Student: The target is a zinc ribbon domain-containing protein from an unclassified Clostridium.

Target sequence: MNLNRKCFFCGTRYHYCPSCPDDELKPVWHVLFCKETCKQMDKILSDHTFKKIADAEAYAALSALTYDLDKIDNPDNVRHIKEILASHKTKKTPQKTPDATASEKQ

Starting nanobody sequence: EVQLVESGGGLVQPGGSLRLSCVGSGRYILRMDMGWYRQAPGQEPEFLARISYAGSAKYADSVKGRFTISRDLAKSTVYLQMDYLKPEDTAVYYCNADLPEYGLSAWGQGTQVTVSS

A model of the two together, with the target as the first chain:
Amino acid sequence: MNLNRKCFFCGTRYHYCPSCPDDELKPVWHVLFCKETCKQMDKILSDHTFKKIADAEAYAALSALTYDLDKIDNPDNVRHIKEILASHKTKKTPQKTPDATASEKQ
Amino acid sequence: EVQLVESGGGLVQPGGSLRLSCVGSGRYILRMDMGWYRQAPGQEPEFLARISYAGSAKYADSVKGRFTISRDLAKSTVYLQMDYLKPEDTAVYYCNADLPEYGLSAWGQGTQVTVSS
């Protein structure tokens, strides 16, 4: 099978031929993404970049997905995911509630 | 940011053919709809053709049947094949990229096409 495309999000090579019988019923977003998780993460990062969602929303959305950062061959996307994940830890104020990131709360 | 660079313009005889290329760059280029416009001296820009990232193409009536837009996503390049060229096709040809969902738009610097004997 000819791996004729490279995933816009993770860089994985994959096959998609929308005019071929095997692929004609597949969603057209396969033009850019090897799998739905990559499409979903791309939308989260784009919405975050353009301020359609805040850090907390982006963090929650990424946390609801299963993915492996080591499998993402796109340095800009990896950096952006790490920034979102780190933003959650840095936004907590020093208050006295139990919280995984505050030493006085653990 | 999005950057677009056109190439392939030049001098061609009436009835001849020319293929323009537009190489795009930037994080979002592959999700952008891309198209071609032209502007002759003293005229407003004229829409010619547009292609979605999924390959759906639209054409202005003035160029249907003579111009063909196509896209190579692997090369981040959009092409305009121009056949049966006429002197009135003489203009600067511009590539445009658009992602309206996020308010992104970009234009190339233009490439000159001159059709004369």
């Amino acid at each position: 099978m000819n791996l004729n495309r490279k995933c816009f999000f993770c860089g994985t090579r994959y096959h998609y031929c929308p005019s071929c019988p095997d692929d004609e019923l597949k969603p057209v977003w396969h033009v850019l993404f090897c799998k739905e998780t990559c499409k979903q993460m791309d939308k989260i990062l784009s919405d975050h970049t353009f301020k359609k969602i805040a850090d907390a929303e982006a963090y929650a959305a990424l946390s609801a997905l299963t993915y492996d950062l080591d499998k993402i061959d796109n340095p800009d996307n990896v950096r952006h995911i790490k920034e979102i994940l780190a933003s959650h830890k840095t936004k907590k104020t020093p208050q006295k509630t139990p919280d995984a990131t505050a030493s006085e709360k653990q | 940011e999005v950057q677009l660079v056109e190439s392939g313009g030049g001098l061609v005889q009436p009835g001849g053919s020319l293929r323009l290329s537009c190489v795009g760059s930037g994080r979002y280029i592959l999700r952008m709809d891309m198209g071609w416009y032209r502007q002759a001296p003293g005229q407003e820009p004229e829409f010619l053709a547009r292609i979605s990232y999924a390959g759906s193409a639209k054409y202005a009536d003035s160029v249907k049947g003579r111009f063909t837009i196509s896209r190579d996503l692997a090369k981040s390049t959009v092409y305009l094949q121009m056949d049966y060229l006429k002197p009135e096709d003489t203009a600067v040809y511009y590539c445009n990229a658009d992602l309206p969902e996020y308010g992104l738009s970009a234009w190339g610097q233009g490439t000159q096409v001159t059709v004369s004997s």

Tutor: All structures and effects on binding here are computed predictions, not measurements.

Student: The first variant is A54S/D98H/S105D. Binder Ala54 in CDR2 grazes target Val31, while Asp98 and Ser105 in CDR3 make no consistent contact. What happens?

Tutor: Predicted affinity decreases, so the starting design remains the baseline. The variant has no reliable placement on the target, and the old contacts do not explain why.

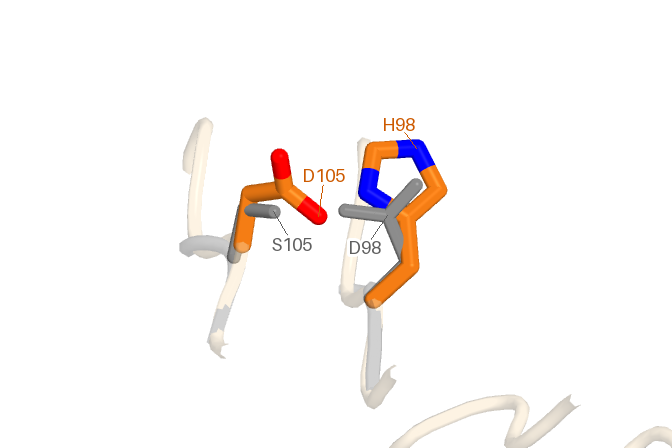
S105D and D98H are overlaid on the baseline pose, with old side chains gray and new ones orange; target residues, blue in close-ups, are too distant to appear. The close-ups each come from a single predicted structure, whose polar contacts are dashed; only those that persist from model to model count as bonds in the text.

Student: What about Y28W in CDR1? Binder Tyr28 rests against target Ser46 and Phe50 and hydrogen-bonds to Thr49.

Tutor: Predicted affinity increases greatly, and this becomes the baseline. Trp28 packs against target Phe8, Leu45, Ser46, Thr49 and Phe50, and hydrogen-bonds to Asp42 instead of Thr49. The larger indole probably covers this partly hydrophobic helix face more fully. Binder Tyr102 also gains hydrogen bonds to target Ser46 and the Asp47 backbone.

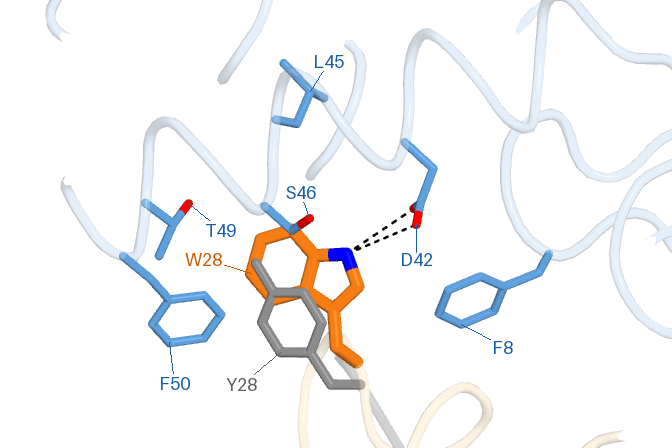
Y28W is shown with target Phe8, Asp42, Leu45, Ser46, Thr49 and Phe50.

Student: And Y53N/A54V/L99M? Binder Tyr53 contacts target Val31 and Leu32, binder Ala54 now meets target Val28, and Leu99 in CDR3 brushes target Phe50.

Tutor: The combination is predicted to be advantageous and is carried forward. Val54 spans target Val28 and Val31, Met99 settles against target Phe50, and Asn53 retains target Leu32. Better hydrophobic packing may outweigh losing binder Trp28's hydrogen bond and binder Glu101's salt bridge to target Lys43, but no single substitution can be credited.

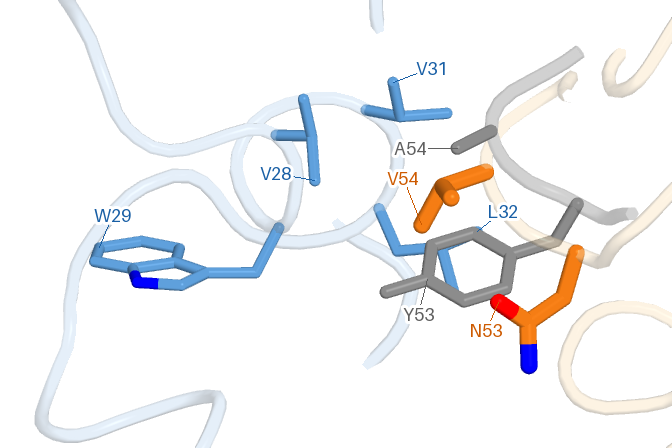
Y53N and A54V are shown with target Val28, Trp29, Val31 and Leu32.

Student: Consider R31A/M99S/Y102E. Binder Arg31 touches target Phe8, salt-bridges Asp42 and hydrogen-bonds to Ser46. Binder Met99 and Tyr102 both meet target Phe50, and the tyrosine also engages Ser46, Asp47 and Lys52.

Tutor: This is predicted to be severely damaging, so the baseline stays. No dependable complex emerges, plausibly because charge pairing and packing are removed together.

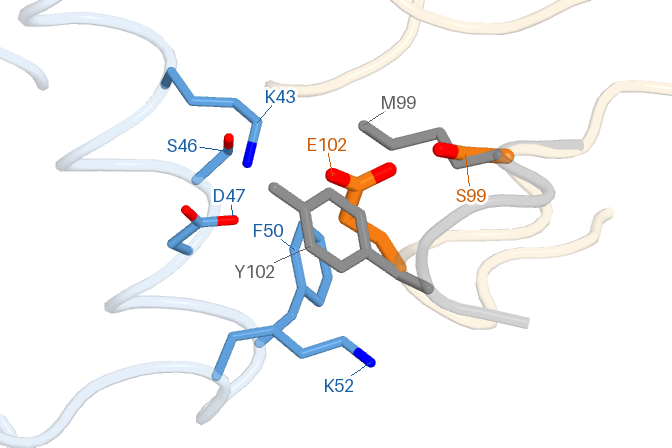
Y102E and M99S are overlaid on the baseline pose near target Ser46, Asp47, Phe50 and Lys52.

Student: How does L30R/R31K/L104F fare? Binder Leu30 contacts target Phe8, binder Arg31 pairs with target Asp42, and binder Leu104 lies against target Phe50.

Tutor: Predicted affinity decreases sharply, and the variant is dropped. The new side chains keep their predecessors' partners, salt bridge included, although binder Trp28 loses target Phe8. These contacts do not explain so large a decline.

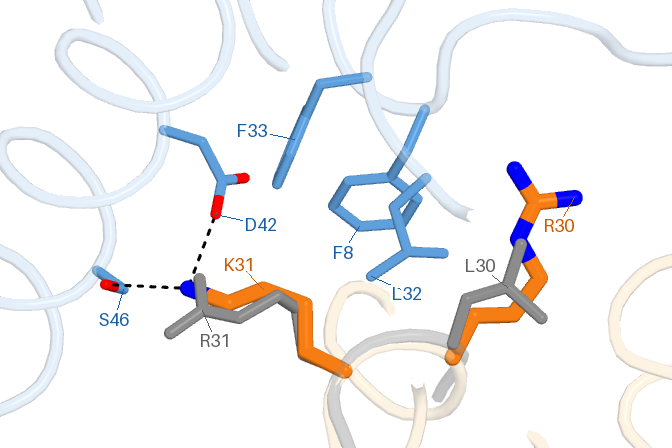
R31K and L30R are shown with target Phe8, Leu32, Phe33, Asp42 and Ser46.

Student: What of W28Y/D33Y/N53Y? Binder Trp28 covers target Phe8, Leu45, Ser46, Thr49 and Phe50, binder Asp33 has no stable partner, and binder Asn53 touches target Leu32.

Tutor: It is predicted to weaken binding, so the baseline holds. Tyr28 regains its hydrogen bond to target Thr49 but loses Phe8 and Leu45. Binder Tyr33 makes no lasting contact, and Tyr53 keeps target Leu32. The smaller ring at position 28 is a likely contributor, given Y28W alone.

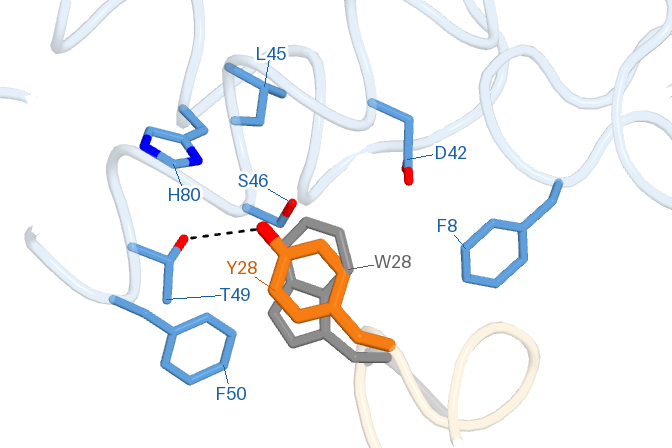
W28Y is shown with target Phe8, Leu45, Ser46, Thr49 and Phe50.

Student: And Y102E by itself? Binder Tyr102 hydrogen-bonds to target Ser46 and Asp47 and lies against Phe50 and Lys52.

Tutor: Predicted affinity decreases, and tyrosine stays. Glu102 keeps only target Phe50. It lacks the ring's broad surface, and its negative charge may be unwelcome near target Asp47.

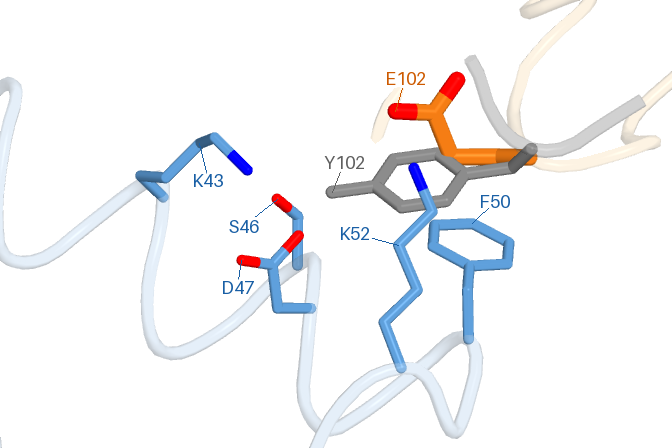
Y102E is shown with target Lys43, Ser46, Asp47, Phe50 and Lys52.

Student: What does R27K do? Arg27 in CDR1 leans on target Asp76 and His80 and hydrogen-bonds to Asn77 and His80.

Tutor: It is predicted to weaken binding greatly and is not kept. Lys27 finds no steady partner, and binder Trp28 loses target Phe8 and Leu45. Positive charge alone seems insufficient: arginine's flat guanidinium group offers a hydrogen-bonding geometry that lysine cannot copy.

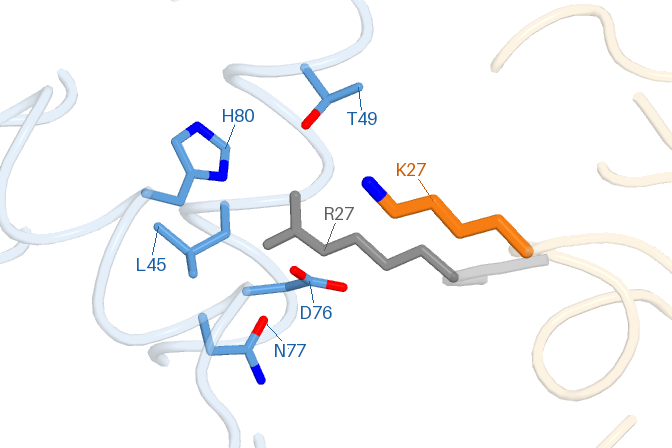
R27K is shown with target Leu45, Thr49, Asp76, Asn77 and His80.

Student: How about Y102T, replacing the binder tyrosine that meets target Ser46, Asp47, Phe50 and Lys52?

Tutor: A large decrease in predicted affinity leaves the baseline unchanged. Thr102 touches only target Phe50. It has a hydroxyl too, but is probably too short to reach tyrosine's hydrogen-bond partners.

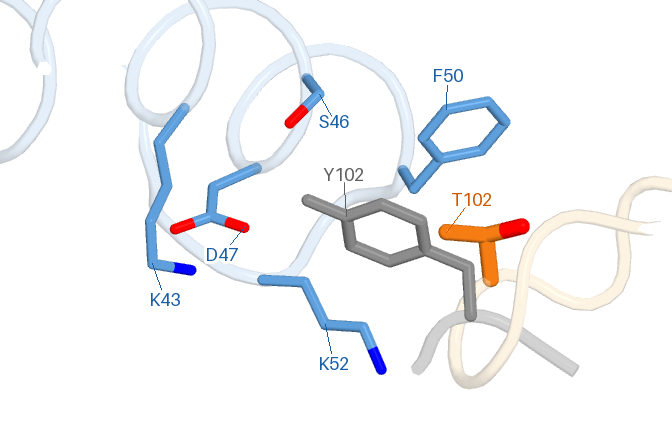
Y102T is shown with target Lys43, Ser46, Asp47, Phe50 and Lys52.

Student: And R31N? Arg31 in CDR1 contacts target Phe8, pairs with Asp42 and hydrogen-bonds to Ser46.

Tutor: That substitution is predicted to be highly damaging, so arginine remains. The nanobody cannot be placed with confidence. Short, neutral asparagine cannot form the salt bridge, which may be an important anchor.

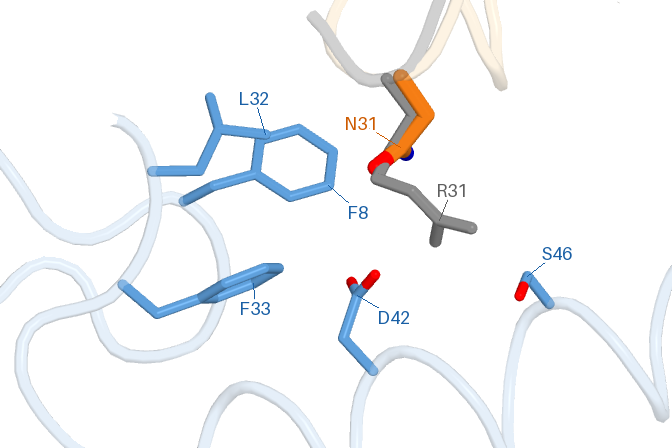
R31N is overlaid on the baseline pose near target Phe8, Asp42 and Ser46.

Student: Take R27H/W28L/V54Y. Binder Arg27 bonds to target Asn77 and His80, binder Trp28 covers the target helix around Leu45, and binder Val54 meets target Val28 and Val31.

Tutor: Predicted affinity decreases steeply, and the baseline stands. There is no trustworthy pose to inspect. Earlier variants suggest that positions 27 and 28 are sensitive, but the effects cannot be separated here.

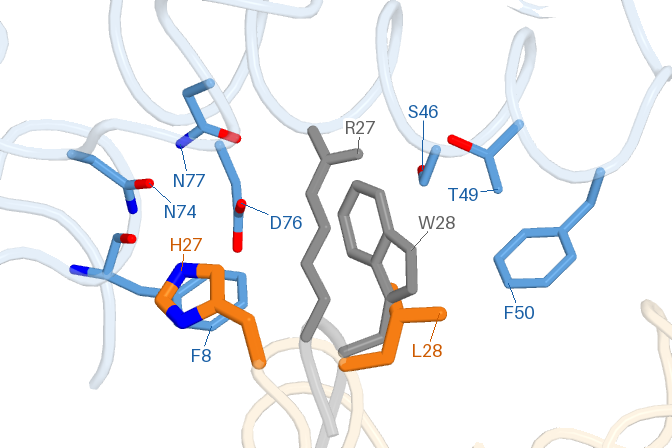
R27H and W28L are overlaid on the baseline pose near target Phe8, Thr49, Phe50, Asp76 and Asn77.

Student: What happens with L30Y? Leu30 in CDR1 contacts target Phe8.

Tutor: It is predicted to strengthen binding and joins the baseline. Tyr30 packs against target Phe8, Leu32, Phe33 and Asp42, and hydrogen-bonds to Asp42. A ring with a polar tip appears to suit this hydrophobic patch bordered by an acid. Binder framework Leu73 now reaches target Phe8, while binder Trp28 and Arg31 lose touch with it.

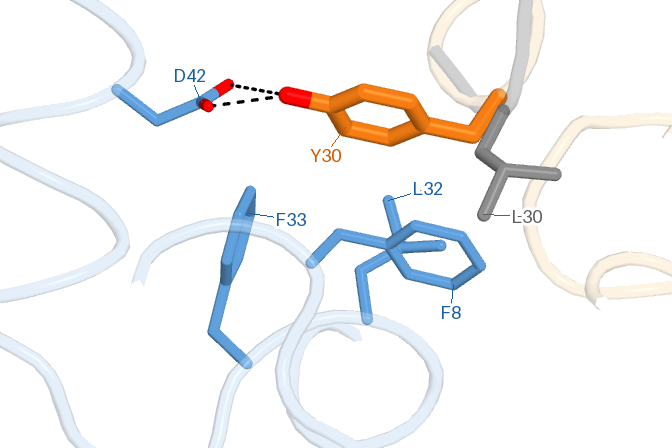
L30Y is shown with target Phe8, Leu32, Phe33 and Asp42.

Student: And N53D? Binder Asn53 now just skims target Val31 and Leu32.

Tutor: It is predicted to be tolerated, with no clear gain, so asparagine stays. Asp53 rests against target Leu32 without forming a salt bridge, which may be why the charge matters little.

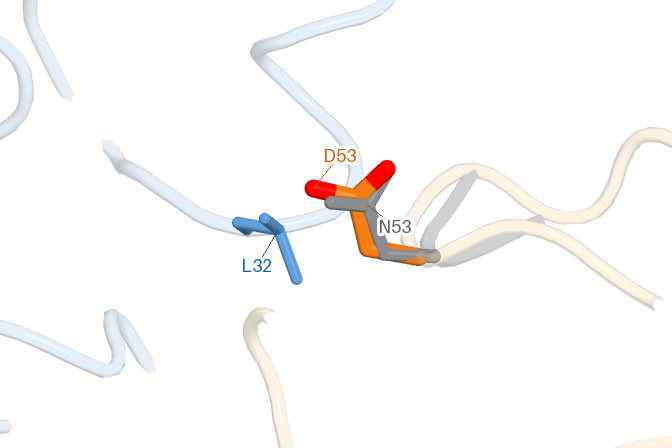
N53D is shown with target Leu32.

Student: What about W28I/N53K/Y102N? Binder Trp28 and Tyr102 both contact target Ser46 and Phe50, among others, while binder Asn53 grazes target Val31 and Leu32.

Tutor: Together they are predicted to weaken binding severely and are discarded. The pose is uncertain, but removing both aromatic rings plausibly strips away much of the packing along the target helix.

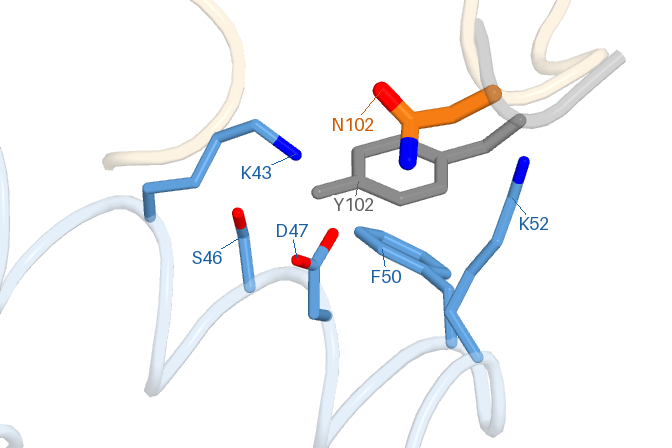
Y102N is overlaid on the baseline pose near target Ser46, Asp47, Phe50 and Lys52.

Student: How does E101D fare? In this baseline, Glu101 in CDR3 again salt-bridges target Lys43, sits near the like-charged Asp47, and makes a backbone hydrogen bond to Lys52.

Tutor: Predicted affinity is essentially unchanged, and glutamate is retained. Asp101 keeps the backbone bond but loses both the salt bridge and the close approach to target Asp47. The lost attraction and relieved repulsion may cancel.

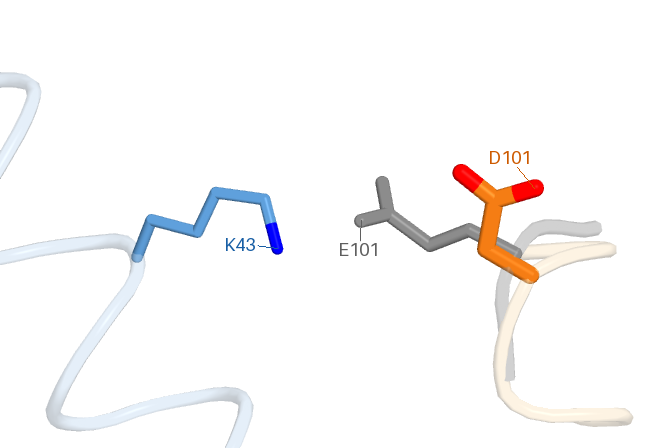
E101D is shown with target Lys43.

Student: And R27L/Y30E/Y102S? Binder Arg27 hydrogen-bonds to target Asn77 and His80, binder Tyr30 to target Asp42, and binder Tyr102 to target Ser46 and Asp47.

Tutor: This set is predicted to be very damaging and is not adopted. No convincing complex is modelled. Lost rings, lost hydrogen bonds and a new acid near target Asp42 could all contribute.

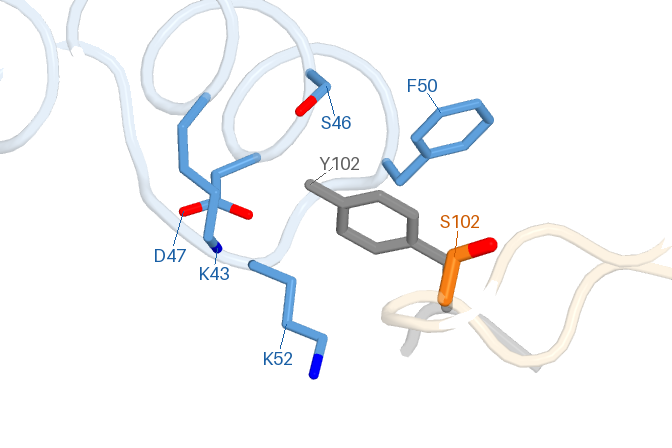
Y102S is overlaid on the baseline pose near target Ser46, Asp47, Phe50 and Lys52.

Student: Which design is best overall?

Tutor: The one carrying Y28W/L30Y/Y53N/A54V/L99M. Its predicted affinity is far above the starting design's, and its interface is modelled confidently.

Final sequence: EVQLVESGGGLVQPGGSLRLSCVGSGRWIYRMDMGWYRQAPGQEPEFLARISNVGSAKYADSVKGRFTISRDLAKSTVYLQMDYLKPEDTAVYYCNADMPEYGLSAWGQGTQVTVSS

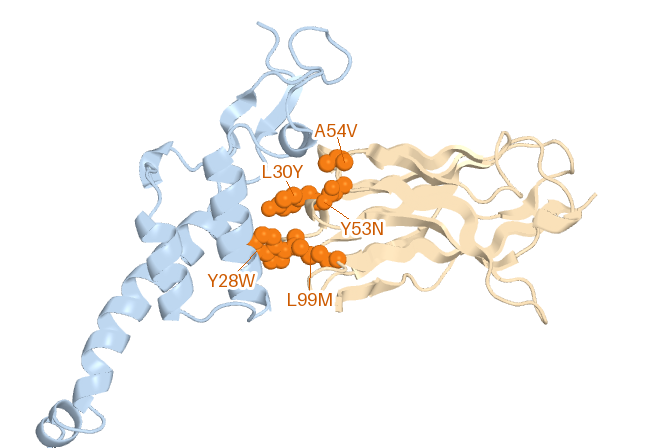
The final complex has the target in pale blue and the binder in pale orange, with side chains that differ from the start as orange spheres.

Student: So what does this target want from a binder?

Tutor: The predictions favor aromatic packing supported by specific polar contacts, mainly from CDR1 and CDR3. They favor binder Trp28 across target Leu45, Ser46, Thr49 and Phe50, binder Tyr30 linking the target's Phe8 patch to Asp42, and binder Tyr102 bonding to target Ser46 and Asp47. Arginine is preferred at binder position 27, facing target Asn77 and His80, and at 31, facing target Asp42.

Hydrophobic side chains appear to help around these, with binder Val54 on target Val28 and Val31, and binder Met99 and Leu104 on target Phe50, though none is varied alone. Binder positions 53 and 101 tolerate aspartate. The predictions disfavor shrinking the key aromatics, placing an acid at 102, or replacing either arginine; at 27, even lysine is a poor substitute.